# Nanobody variants against a bacterial DUF1330 domain-containing protein

The target was a bacterial DUF1330 domain-containing protein.

Target sequence: MPAYWVARSKINDPVEYKKYTDQVPGIIAKFGGKVLARGGRFEIMEGPDKFQRFVVIEFPTFEQGVACFRSPEYDAAAKFRRQNGVGEVETIMVDAGDATK

Starting nanobody (VHH): EVQLVESGGGVVQPGGSLRLSCAASGFTVSDYFMYWYRQAAGIERELIAAIAQDGKISYVDSVKGRFTISRDNSENTMYLQMNSLRAEDTGLYYCAREPPAGDEYDDGGLDIWGQGTLVTVSS

All structures and binding outcomes here were computed predictions, and none was measured experimentally.

## Round 1: Y35R

Y35R in CDR1 ranked lower than the starting design, which remained the reference, the best design so far. Y35 had rested against target K18, whereas the variant could not be placed reliably. A positive charge beside that lysine was probably unfavorable.

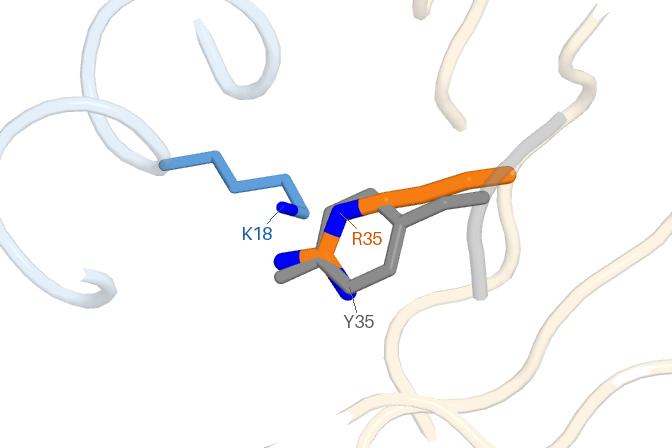
Y35R near target K18, with the old side chain gray, the new one orange and the target residue blue. Dashes in these pictures mark polar contacts in a single prediction; the text counts only contacts that most of the models share.

## Round 2: D54G and K56A

Together, D54G and K56A in CDR2 gave a better predicted binder, which became the reference. Position 54 nearly lost touch with target Q52, and position 56 kept target N12 but left P14. Binder A52 gained target I11 and P14, and binder F33 reached Y17, although binder Q53 lost G40 and F42. Smaller side chains may have let the loop settle, but neither replacement was tested alone.

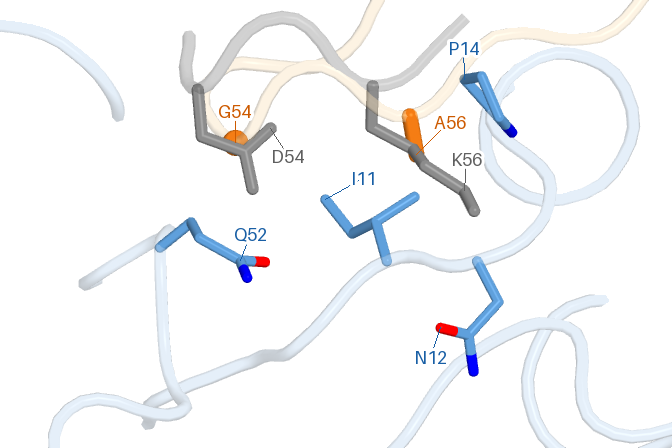
D54G and K56A with target I11, N12, P14 and Q52.

## Round 3: A50M and G102W

Combining A50M in CDR2 with G102W in CDR3 lowered predicted affinity sharply. A50 had sat against target P14 and V15, and G102 had shared a backbone hydrogen bond with target V35. No dependable binding mode emerged, and either bulky side chain could have crowded the interface.

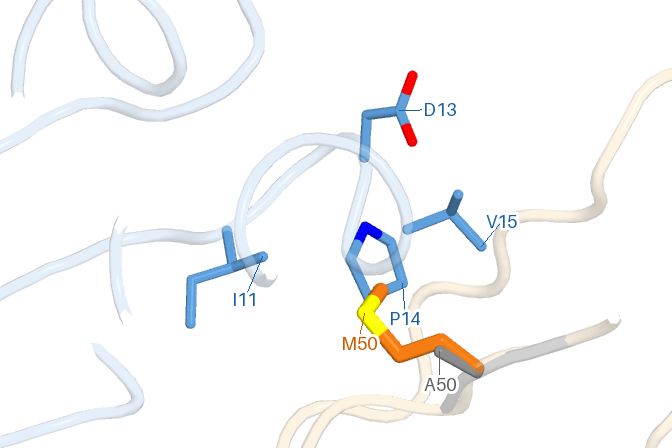
A50M, overlaid on the earlier design's pose, with target I11, D13, P14 and V15.

## Round 4: A52L

A52L in CDR2 was a poorer predicted binder. Leucine still met target I11 and P14, but binder D31 lost its hold on target G40, and binder F33 left Y17. The extra bulk may have displaced CDR1.

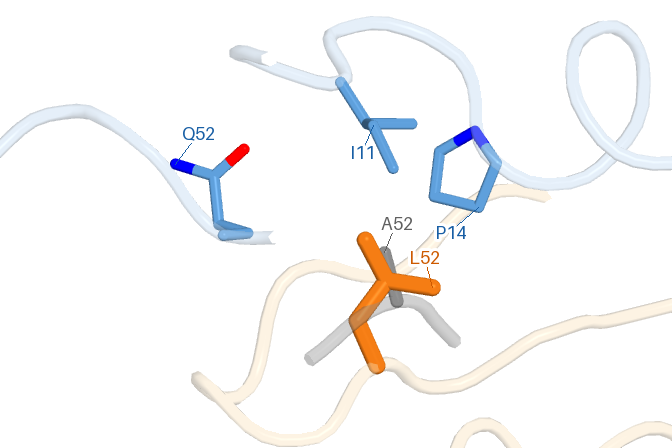
A52L with target I11, P14 and Q52.

## Round 5: E98V

The CDR3 replacement E98V ranked far lower. Glutamate had formed a salt bridge with target R53, which the short, uncharged valine only grazed. The same CDR1 contacts disappeared as in round 4, so the lost charge pair plausibly explained the larger drop.

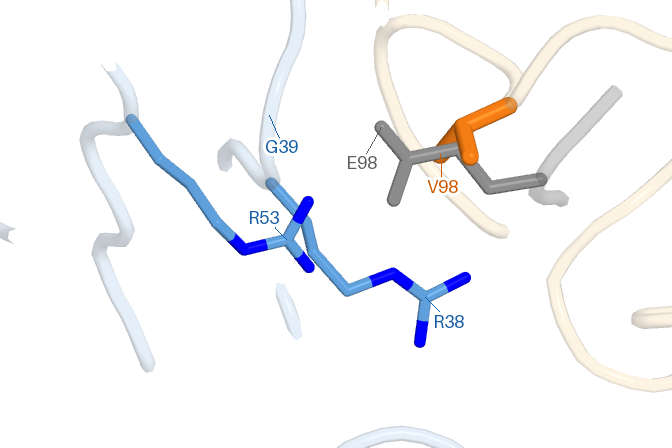
E98V with target R38, G39 and R53.

## Round 6: D31N

Predicted affinity was essentially unchanged by D31N in CDR1, and the reference kept D31. Both residues lay against target G40 and made a backbone-to-backbone hydrogen bond with it, an interaction that needs no side-chain charge.

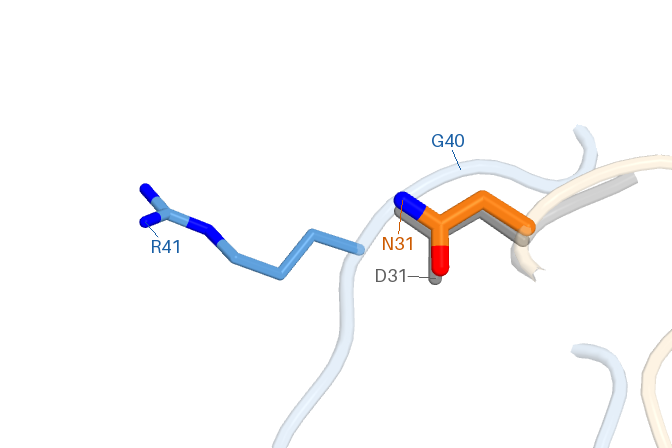
D31N with target G40 and R41.

## Round 7: D31V and D103W

D31V with the CDR3 replacement D103W ranked about level with the reference and was not retained. V31 touched target G40 without the hydrogen bond. D103 had formed a salt bridge with target K34, while W103 found no lasting partner. Binder F33 lost target Y17 and R53, and binder E98 gained R38. The contacts did not explain why these losses were tolerated.

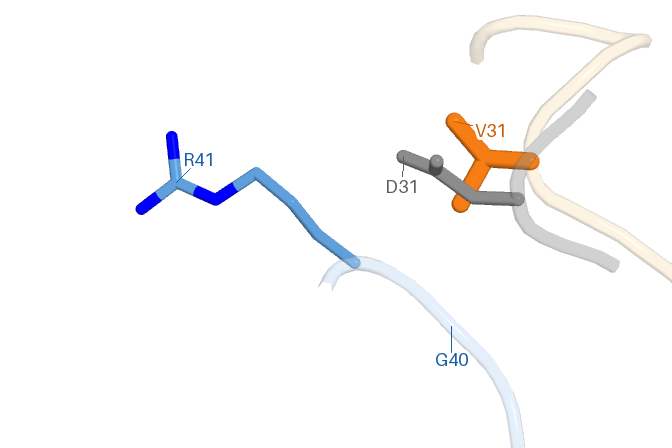
D31V with target G40 and R41.

## Round 8: A52P and D103F

Pairing A52P with D103F produced a poorer predicted binder. P52 kept target P14 but lost I11, and F103 gave up the salt bridge to target K34. Hydrogen bonds from binder Y37 to target K18 and binder Q53 to target R53 also vanished. Since round 7 tolerated an aromatic at 103, proline was the likelier cause, though it was not tested alone.

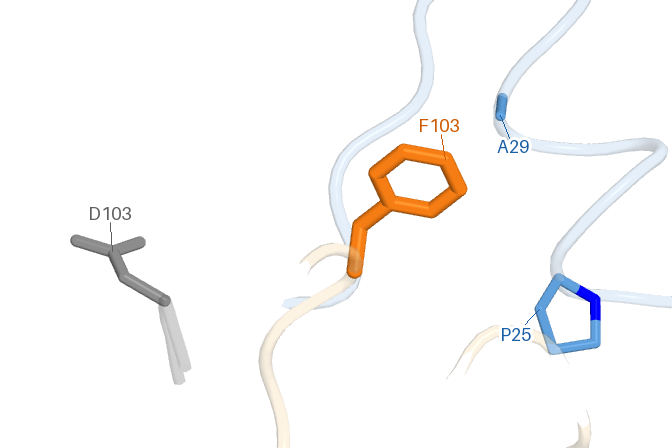
D103F with target P25 and A29, the old binder overlaid on the new pose.

## Round 9: S58K

With S58K in CDR2, predicted affinity was much lower. Serine had hydrogen-bonded to target D13 and the backbone of V15. Lysine exchanged both bonds for a salt bridge with D13, while binder A50 lost V15 and binder F33 lost R53. A long, flexible cation apparently could not substitute for a closely fitted hydroxyl.

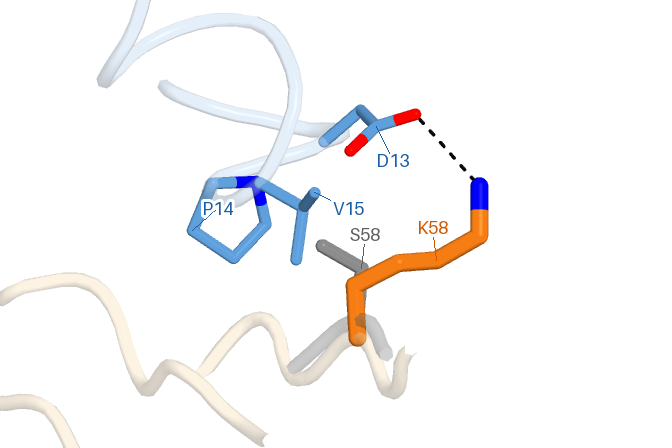
S58K with target D13, P14 and V15.

## Round 10: Y35L and A52K

The variant carrying Y35L and A52K ranked far below the reference. Y35 had contacted target K18, and A52 target I11 and P14, but the new complex was too uncertain to interpret. Removing the aromatic ring, forcing a charge against nonpolar residues, or both could have been responsible.

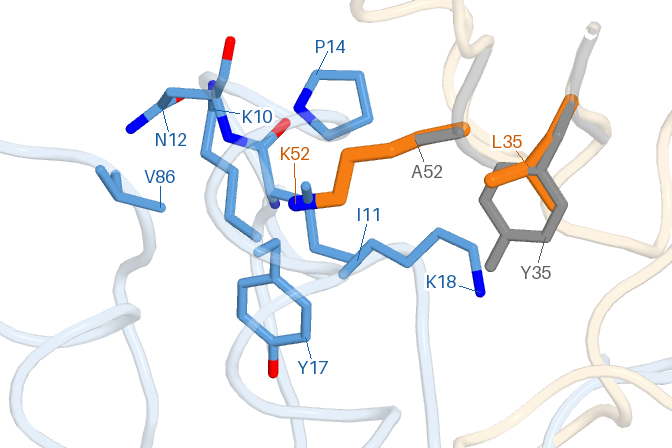
Y35L and A52K, overlaid on the earlier design's pose, with target residues including I11, P14, Y17 and K18.

## Round 11: S58R

S58R was a far poorer predicted binder. Like lysine, arginine paired with target D13 at the expense of serine's hydrogen bonds, and binder Q53 also lost its bond to target R53. Both results suggested that size and hydrogen-bond geometry mattered more here than complementary charge.

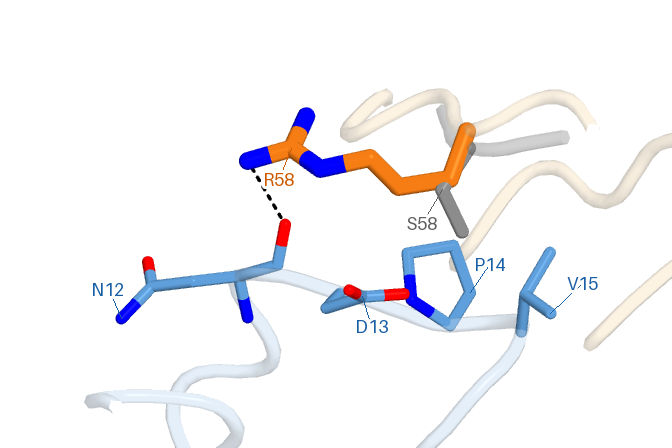
S58R with target N12, D13, P14 and V15.

## Round 12: P100G

P100G in CDR3 ranked higher and was carried into the reference. Proline's backbone had hydrogen-bonded to target R38, which glycine only brushed. The contacts did not account for the gain, although added flexibility may have relaxed the loop.

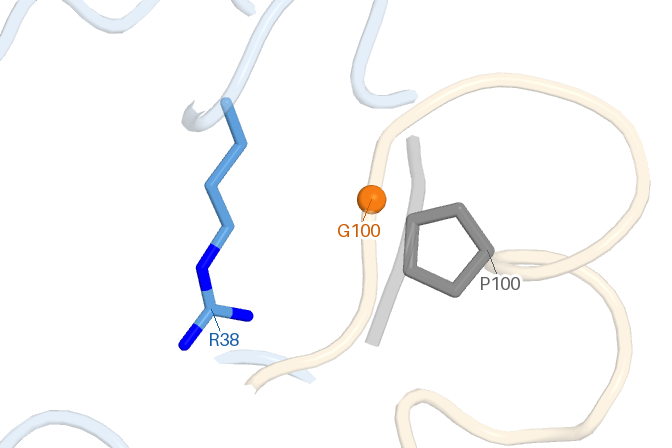
P100G with target R38.

## Round 13: F33D

Predicted affinity rose with F33D in CDR1, making this variant the reference. Phenylalanine had lain against target I11, Y17 and R53, whereas aspartate formed a salt bridge with R53. Binder Q53 moved from R53 to target F42 and the G40 backbone, and binder Y37 lost its hydrogen bond to K18. A second acid, alongside binder E98, seemingly suited the target arginine better than a ring did.

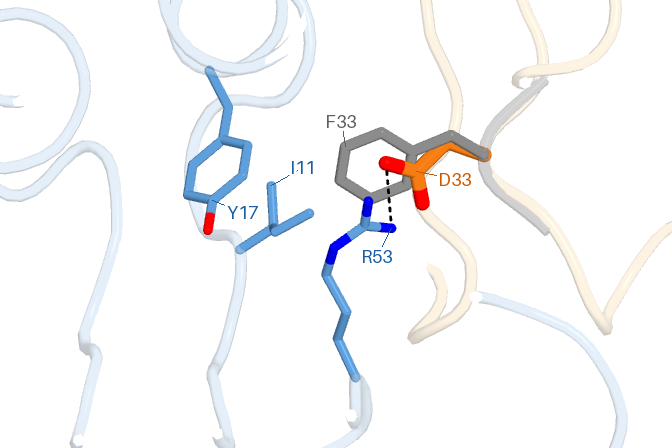
F33D with target I11, Y17 and R53.

## Round 14: A101I

A101I in CDR3 ranked lower. Alanine had nestled against the target strand at V35, L36 and A37, but isoleucine made no consistent contact. Binder G102 lost its backbone bond to V35, and binder Y32 and Y105 lost G39 and R38, respectively. The branched side chain probably pushed the loop off the strand.

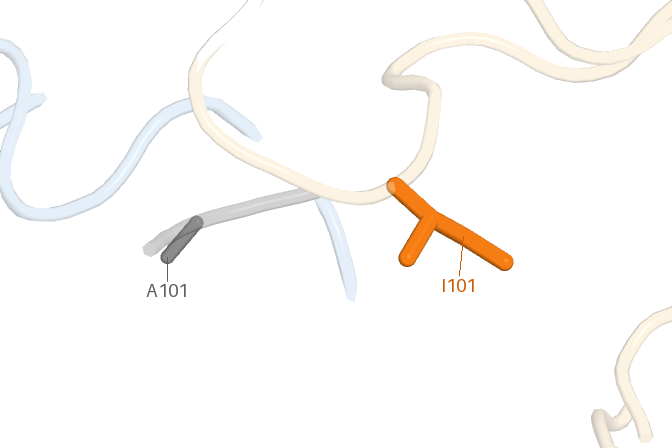
A101I, with the old binder overlaid on the new pose.

## Round 15: A50S

A50S gave a much poorer predicted binder. Serine scarcely touched target P14 and V15, where alanine had fitted closely. CDR3 also lost the E98 salt bridge to target R38, the G102 bond to target V35 and the Y105 contact with target P25. A hydroxyl was probably costly to bury against the nonpolar P14 and V15.

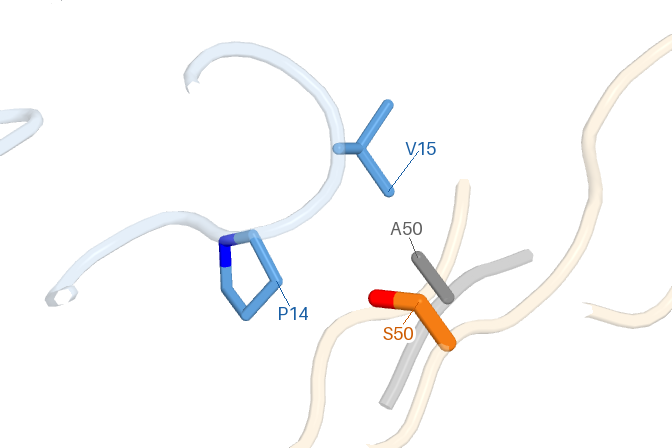
A50S with target P14 and V15.

## Round 16: D31N and G54H

D31N plus G54H lowered predicted affinity. N31 kept the bond to target G40 and added R41, while H54 leaned on target Q52, which glycine had hardly reached. However, binder Y37 left target K18, and binder P99 lost its backbone bond to target R38. D31N had been neutral in an earlier reference, so histidine was the more probable cause.

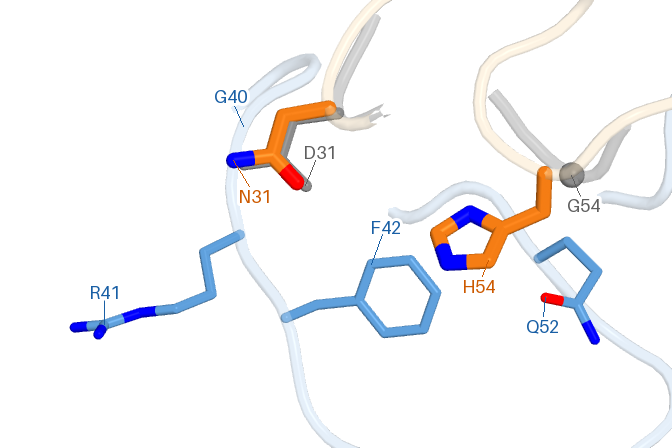
D31N and G54H with target G40, R41, F42 and Q52.

## Final design: F33D, D54G, K56A and P100G

The round 13 variant was the best overall. It ranked far higher than the start and had a confidently predicted interface.

Final sequence: EVQLVESGGGVVQPGGSLRLSCAASGFTVSDYDMYWYRQAAGIERELIAAIAQGGAISYVDSVKGRFTISRDNSENTMYLQMNSLRAEDTGLYYCAREPGAGDEYDDGGLDIWGQGTLVTVSS

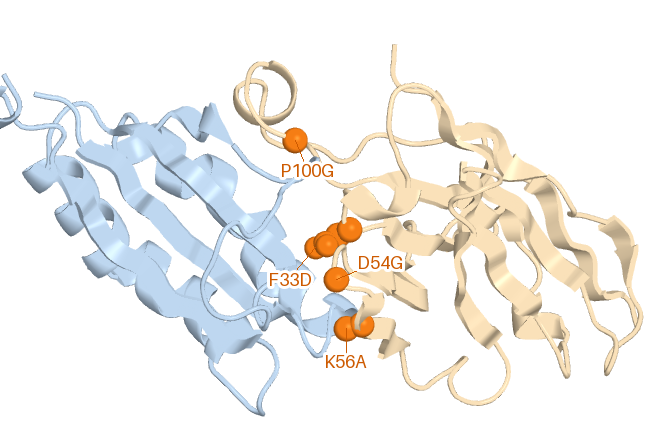
The whole final complex, with the target pale blue, the binder pale orange and side chains differing from the start as orange spheres.

## What the predictions favored

The predictions favored acids facing the target's basic residues: binder D33 and E98 at target R53, with E98 also reaching R38. Target K18 was held by binder Y35, together with Y37, L47 and D111, three positions that were never varied.

Elsewhere, small side chains were preferred. Binder A50 and A52 covered the nonpolar patch of target I11, P14 and V15, and binder S58 supplied hydrogen bonds to D13 and V15. Binder A101 and G102 fitted the target strand around V35. Glycine at binder position 100 and the G54/A56 pair were also favored, while position 31 tolerated change.

The changes to avoid in the binder were positive charge at 35 or 58, loss of the acid at 98, a hydroxyl at 50, and extra bulk at 52, 101 and probably 54.